# Designing a minibinder against a bacterial antitoxin

The target was a bacterial antitoxin: MMDIAEATISKPLHRILSELTGAERFDIALHLATKDLVRLRLKEAEENLKMFAGRYGMSFDQFQRAWESGQIANRHSYEVERDFWEWEAAHTDRVKLNEMLDRLP

Starting minibinder: MSEEEVKEFVRRLLAAETEEELAEITVEFAKAAKRHGLTLAEGYVLLKKQGMDENPEKSDLARDILRKLHEEEHRAAAQ

Modelled complex:
Amino acid sequence: MMDIAEATISKPLHRILSELTGAERFDIALHLATKDLVRLRLKEAEENLKMFAGRYGMSFDQFQRAWESGQIANRHSYEVERDFWEWEAAHTDRVKLNEMLDRLP
Amino acid sequence: MSEEEVKEFVRRLLAAETEEELAEITVEFAKAAKRHGLTLAEGYVLLKKQGMDENPEKSDLARDILRKLHEEEHRAAAQ
Repeated sequence: MMDIAEATISKPLHRILSELTGAERFDIALHLATKDLVRLRLKEAEENLKMFAGRYGMSFDQFQRAWESGQIANRHSYEVERDFWEWEAAHTDRVKLNEMLDRLP
Repeated sequence: MSEEEVKEFVRRLLAAETEEELAEITVEFAKAAKRHGLTLAEGYVLLKKQGMDENPEKSDLARDILRKLHEEEHRAAAQ
């Protein structure tokens, strides 16, 4: 993001990034940290996918079809509709994050 | 809710130039869906079926707005 109004914040950020990544050059440190962030986000998405598949005993594709045919118990309850959206979000996040990781050799 | 109504909302959402504009149209859609007896999740599925996924970023933002509205309704009911 292009926000240079926080130049004083950038100095502590550079130091932290260098310590975490082991790279003194900012561009290398930023690349390494970004890759690790994508991996963390991907792991979180995969954990959510596993959790929902376990909760409902099916894949998201199966869940979506069952939802639309009225076969999901309590499908309009707050909890099940929340699960619907969070599961779909994890599904799309996994795809996007894998694509990002492929672009960060 | 008619297919034509949903298509018009999708057109407006895809044409939105700012996140604020997208949010306003999404809230308007949510109200329309509820007037027709649909849940917000049902409304979201209709948007996707009518082409909202042509722009995945806007589709995700609209979904997140609908999720917030759903959470707010639940929180208000719990008071």

Every structure and binding outcome described here came from computation rather than experiment.

## Helix 3 and the target's aromatic residues

The first candidate changed binder tyrosine 44 to phenylalanine, and predicted target engagement fell far below that of the parent sequence, the best design so far. In helix 3, Tyr44 had rested against the target's Trp85, whereas the mutant could not be placed reliably on the target. Only a hydroxyl was removed, which suggested that this group mattered, although the ring contact did not explain why.

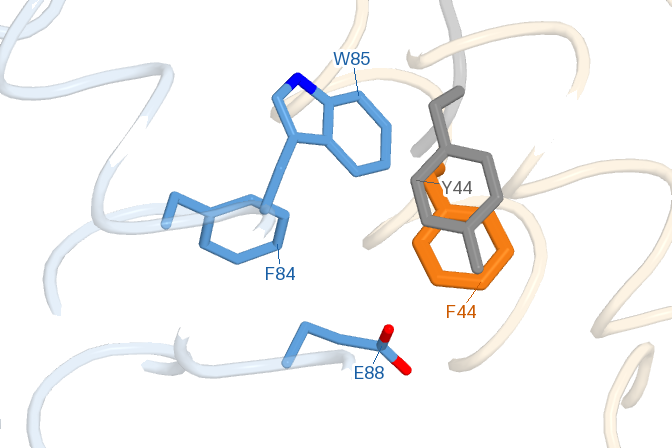
Tyrosine 44 to phenylalanine, with the old side chain in gray, the new one in orange, and target Phe84, Trp85 and Glu88 in blue. These views use one predicted model apiece and draw its polar contacts as dashes; some don't hold up in repeat predictions, and the text doesn't count them.

The effect of mutating binder valine 45 to alanine on predicted binding was strongly negative. Val45 had lain against target Glu68 and Phe84, and no dependable model of the complex emerged with alanine. A single methyl group was probably too small to cover that surface.

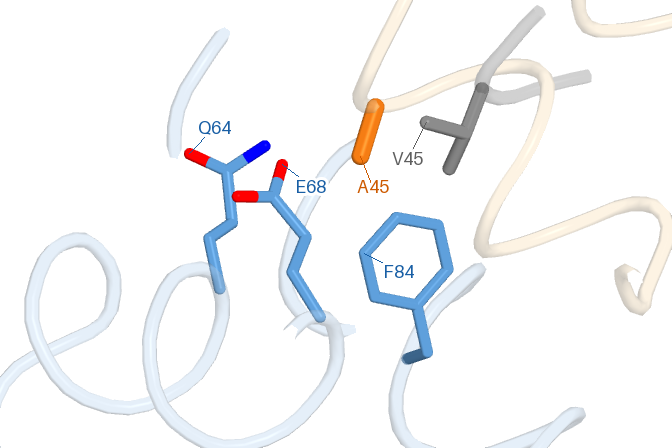
Valine 45 to alanine, beside target Gln64, Glu68 and Phe84.

## Acidic positions on helix 4

When binder glutamate 71 was changed to aspartate, modelled binding suffered. Glu71 had sat near the like-charged target Glu86, while the shorter Asp71 formed a hydrogen bond to target Tyr78. The negative charge remained, but the contacts did not explain why the candidate did worse.

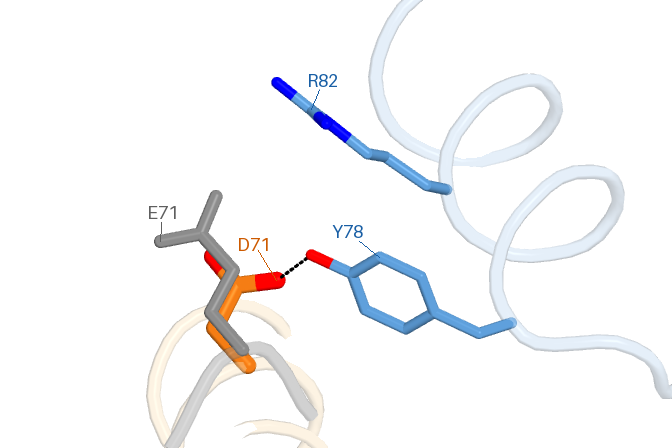
Glutamate 71 to aspartate, near target Tyr78 and Arg82.

For aspartate 60 to serine together with glutamate 71 to serine, predicted binding was higher. Binder Asp60 had made a salt bridge to target Lys96 but lay near target Glu88, much as Glu71 lay near Glu86. The serines only grazed the target, Ser60 at Thr92 and Lys96 and Ser71 at Tyr78, and binder Arg67 gained a salt bridge to target Glu86. Less repulsion from this acidic surface was a plausible cause, though neither mutation could be credited alone. Both entered the parent sequence.

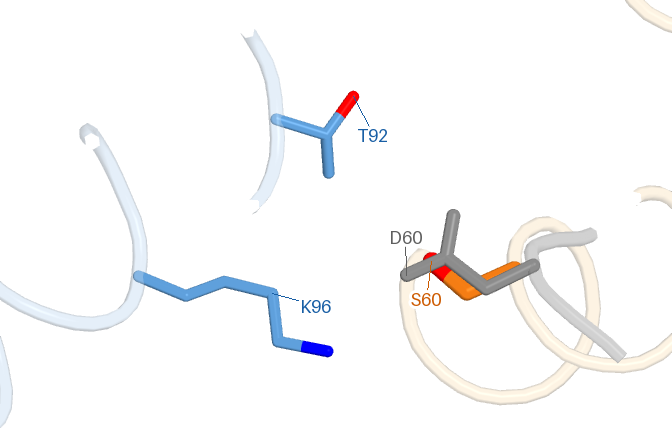
Aspartate 60 to serine, with target Thr92 and Lys96.

## The start of helix 3 and the preceding loop

The candidate changing glutamate 42 to glycine showed a large loss in computed affinity. Binder Glu42 had leaned on target Trp67 and His76, with a hydrogen bond to His76 and a salt bridge to Arg75. Glycine merely brushed Trp67. The backbone of binder Leu40 and Ala41 gained hydrogen bonds to target Glu81, but binder Thr39 lost its own, and the bridge from binder Arg67 to target Glu86 disappeared. Lost side-chain contacts and glycine's tendency to loosen helices may both have contributed.

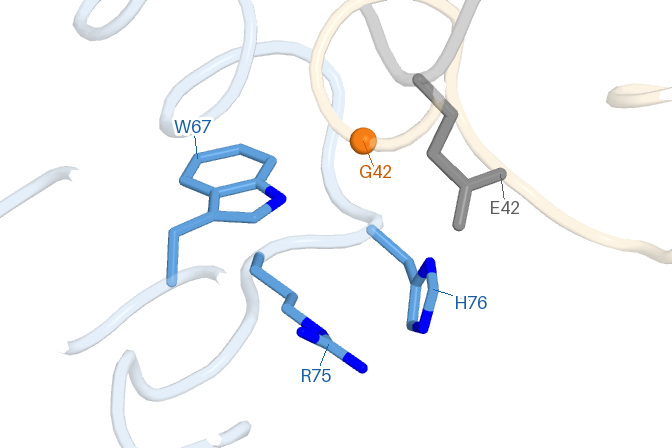
Glutamate 42 to glycine, facing target Trp67, Arg75 and His76.

Mutating binder glutamate 42 to tyrosine amounted to a severe downgrade in predicted binding. The model found no trustworthy bound arrangement. A neutral ring could not reproduce the salt bridge to target Arg75, and it may have been too bulky beside Trp67 and His76.

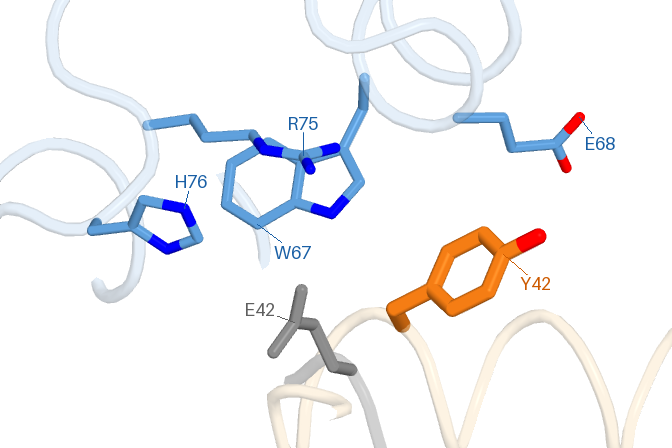
Glutamate 42 to tyrosine, among target Trp67, Glu68, Arg75 and His76.

Changing binder alanine 41 to glycine reduced modelled engagement relative to the parent sequence. Ala41 had nestled among target Trp67, Glu81, Phe84 and Trp85, while glycine offered only a backbone hydrogen bond to Glu81. This largely aromatic pocket appeared to reward nonpolar contact, even from one methyl group.

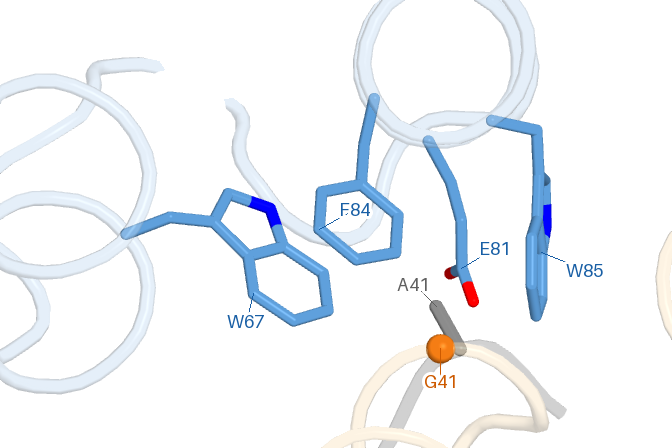
Alanine 41 to glycine, with target Trp67, Glu81, Phe84 and Trp85.

The computed effect of threonine 39 to aspartate on binding was sharply negative. From the binder's loop, Thr39 had touched target His76 and Glu81 and hydrogen bonded to the latter. The mutant docked differently, with Asp39 against target Tyr78 and hydrogen bonded to it. Replacing a hydroxyl donor with a negative charge beside Glu81 probably disfavored the original arrangement.

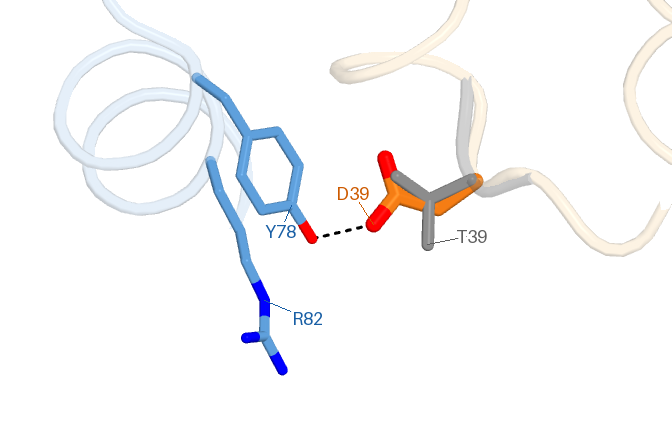
Threonine 39 to aspartate near target Tyr78 and Arg82, with the old binder laid onto the new pose.

## Helix 4 opposite the target's Trp85 to Lys96 stretch

With serine 60 to glutamate and arginine 63 to glutamine combined, predicted binding suffered badly. Binder Ser60 had made little contact, but Arg63 had lain along target Trp85 and Ala89 and paired with the charge of Glu88. The double mutant had no reliable placement. Adding an acid while removing a base likely suited this acidic surface poorly, though the two effects could not be separated.

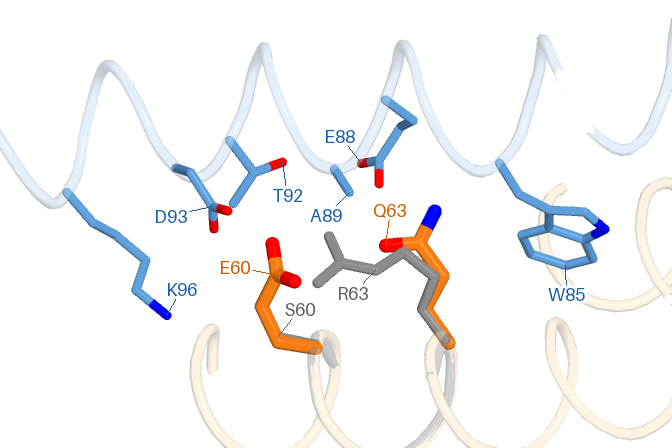
Serine 60 to glutamate and arginine 63 to glutamine, laid onto the earlier design's pose beside target Trp85, Glu88, Ala89, Thr92, Asp93 and Lys96.

For binder serine 60 to tryptophan, expected binding held about steady. The large ring settled against target Thr92 and Lys96, which serine had scarcely reached. The added contact brought no clear benefit, so the parent sequence kept Ser60.

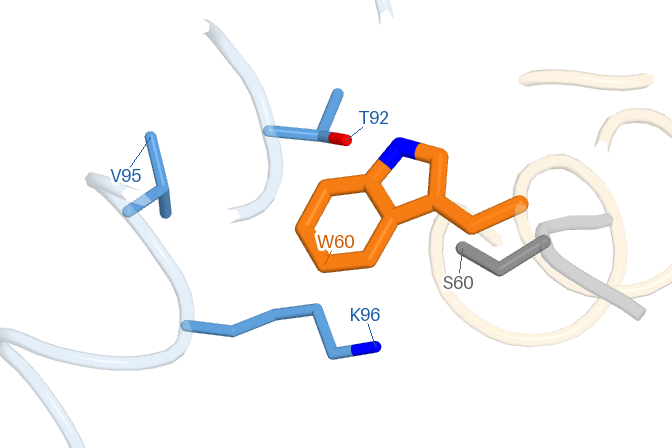
Serine 60 to tryptophan, alongside target Thr92, Val95 and Lys96.

The candidate changing binder arginine 63 to tyrosine showed a steep loss in predicted affinity. No convincing complex was modelled. Arginine had supplied both a long stem against target Trp85 and Ala89 and a positive tip for Glu88, a combination that a rigid, neutral ring presumably could not replace.

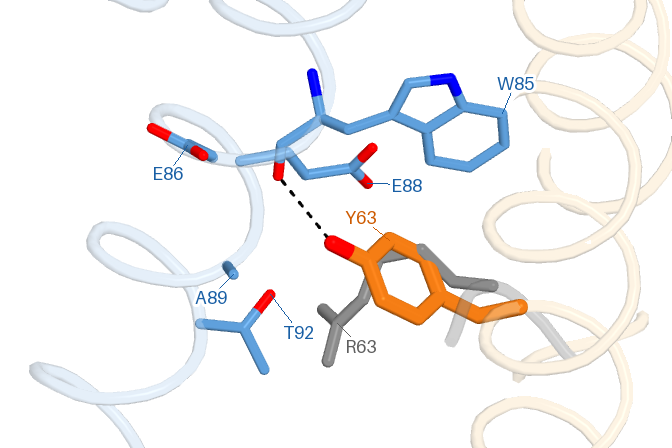
Arginine 63 to tyrosine, opposite target Trp85, Glu86, Glu88, Ala89 and Thr92.

Mutating binder proline 56 to isoleucine was an upgrade to modelled binding. Pro56 had made no consistent target contact, whereas Ile56 reached from helix 4 to target Thr92, Val95 and Lys96. Binder Lys48 also gained a hydrogen bond to target Gln64. The branched side chain probably extended the interface by covering Val95 and the nonpolar parts of its neighbors. Ile56 was carried forward.

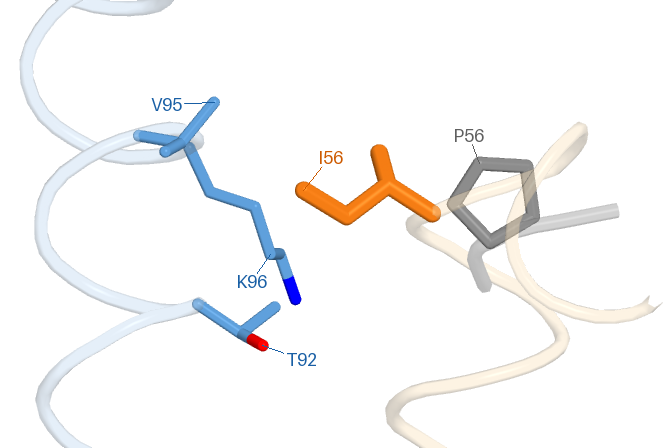
Proline 56 to isoleucine, next to target Thr92, Val95 and Lys96.

## Around the target's Glu81 and Trp85

Changing binder alanine 41 to tyrosine greatly reduced predicted engagement relative to the parent sequence. Tyr41 kept alanine's contacts with target Trp67, Phe84 and Trp85 and added Glu81, and binder Arg63 gained a hydrogen bond to target Thr92. However, binder Thr39, Tyr44 and Val45 lost their packing against target His76, Phe84 and Glu68, respectively. The large ring may have occupied the pocket at its neighbors' expense.

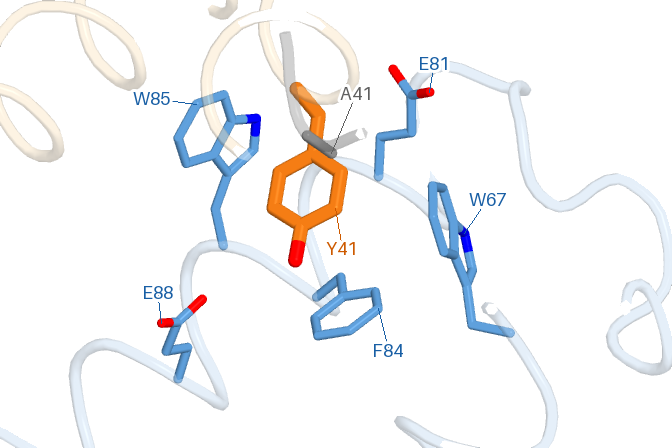
Alanine 41 to tyrosine, among target Trp67, Glu81, Phe84, Trp85 and Glu88.

The joint effect of tyrosine 44 to arginine and lysine 48 to histidine on computed binding was strongly negative. Binder Tyr44 had lain against target Phe84, Trp85 and Glu88, while Lys48 had hydrogen bonded to Gln64 and formed a salt bridge to Glu88. Arg44 kept the Trp85 contact and made its own bridge to Glu88, but His48 hardly reached Gln64. Binder Val45 also traded target Phe84 for Trp67. Poorer coverage of Phe84 may have contributed, though the damage could not be assigned to either mutation.

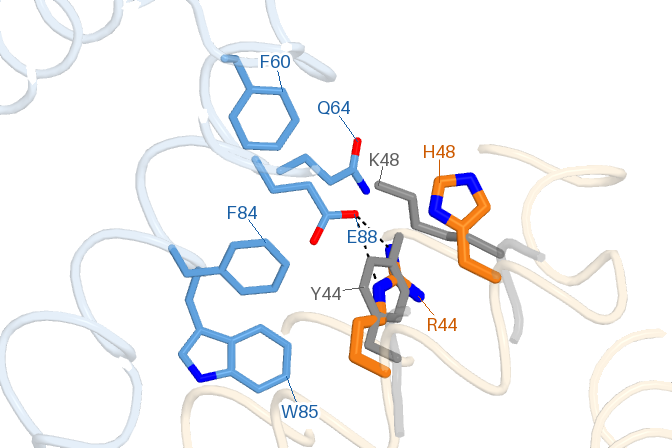
Tyrosine 44 to arginine and lysine 48 to histidine, with target Phe60, Gln64, Phe84, Trp85 and Glu88.

When binder alanine 41 was changed to leucine, predicted binding improved. Like tyrosine, leucine touched target Glu81 as well as Trp67, Phe84 and Trp85. New hydrogen bonds linked binder Tyr44, Arg63 and His70 to target Glu88, Thr92 and Glu81, respectively, although Thr39 no longer packed against Glu81, nor Tyr44 against Phe84. Leucine seemed to fill the pocket better than alanine while fitting more easily than a rigid ring. It joined the parent sequence.

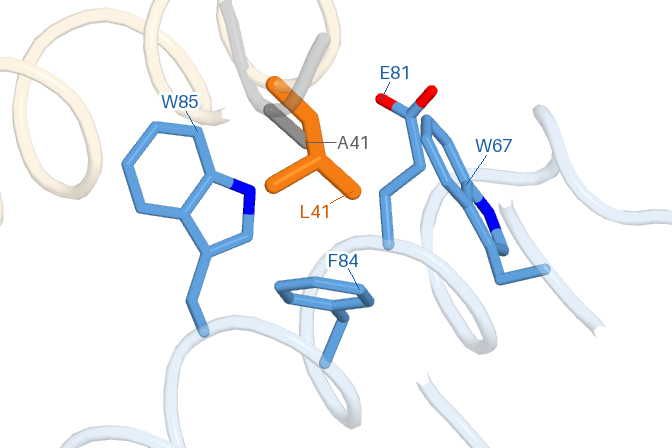
Alanine 41 to leucine, surrounded by target Trp67, Glu81, Phe84 and Trp85.

For binder histidine 70 to phenylalanine, modelled binding stayed roughly level. On helix 4, His70 had contacted target Tyr78 and Glu81, hydrogen bonding to Glu81. Phe70 lost that bond but spread onto Arg82 and Trp85 too, and binder Thr39 regained its packing against Glu81. Broader contact may have offset the lost bond, and His70 was retained.

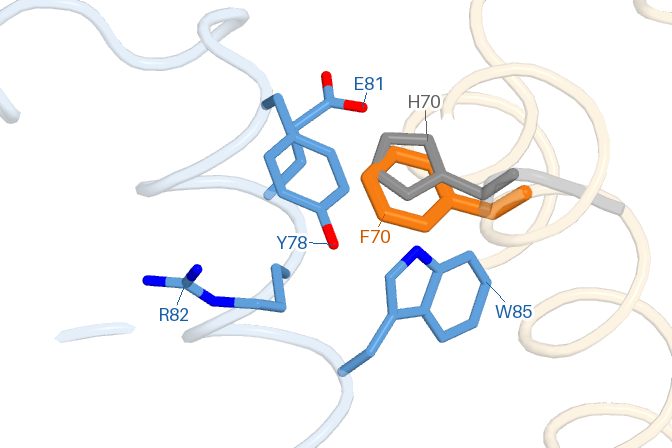
Histidine 70 to phenylalanine, beside target Tyr78, Glu81, Arg82 and Trp85.

## The whole interface

The best design combined alanine 41 to leucine, proline 56 to isoleucine, aspartate 60 to serine and glutamate 71 to serine. Its predicted binding was far better than the starting design's, and its interface was modelled with confidence.

Final minibinder: MSEEEVKEFVRRLLAAETEEELAEITVEFAKAAKRHGLTLLEGYVLLKKQGMDENIEKSSLARDILRKLHSEEHRAAAQ

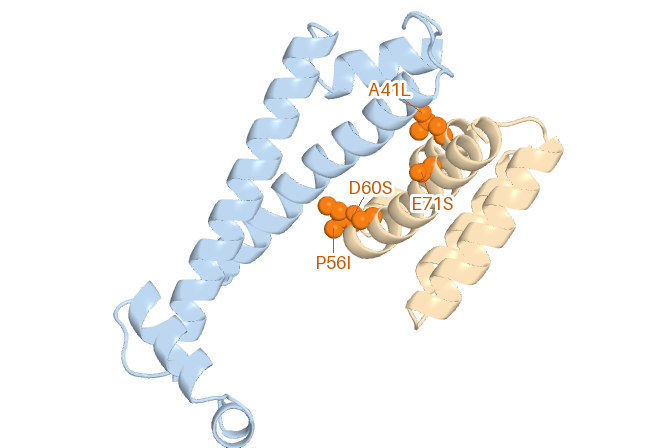
The final complex, with the target in pale blue, the binder in pale orange, and side chains that differ from the start as orange spheres.

The predictions favored a binder that covered the target's Trp67, Phe84 and Trp85 with well-fitted side chains. Binder position 41 did best with medium-sized, aliphatic leucine, position 44 with tyrosine, hydroxyl included, and position 45 with valine. Isoleucine at 56 added a further nonpolar patch at target Val95.

Around that core, the predictions favored polar partners: binder Thr39 donating a hydrogen bond to target Glu81, Glu42 beside target Trp67 and His76, and positive Lys48 and Arg63 facing target Glu88, although Lys48 was never changed alone. Neutral residues were preferred to the acidic pair at binder positions 60 and 71, and positions 60 and 70 accepted tryptophan and phenylalanine, respectively, without clear gain. The models argued against new acids near the target's glutamates, glycine at 41 or 42, a smaller residue at 45, and tyrosine at 41, 42 or 63.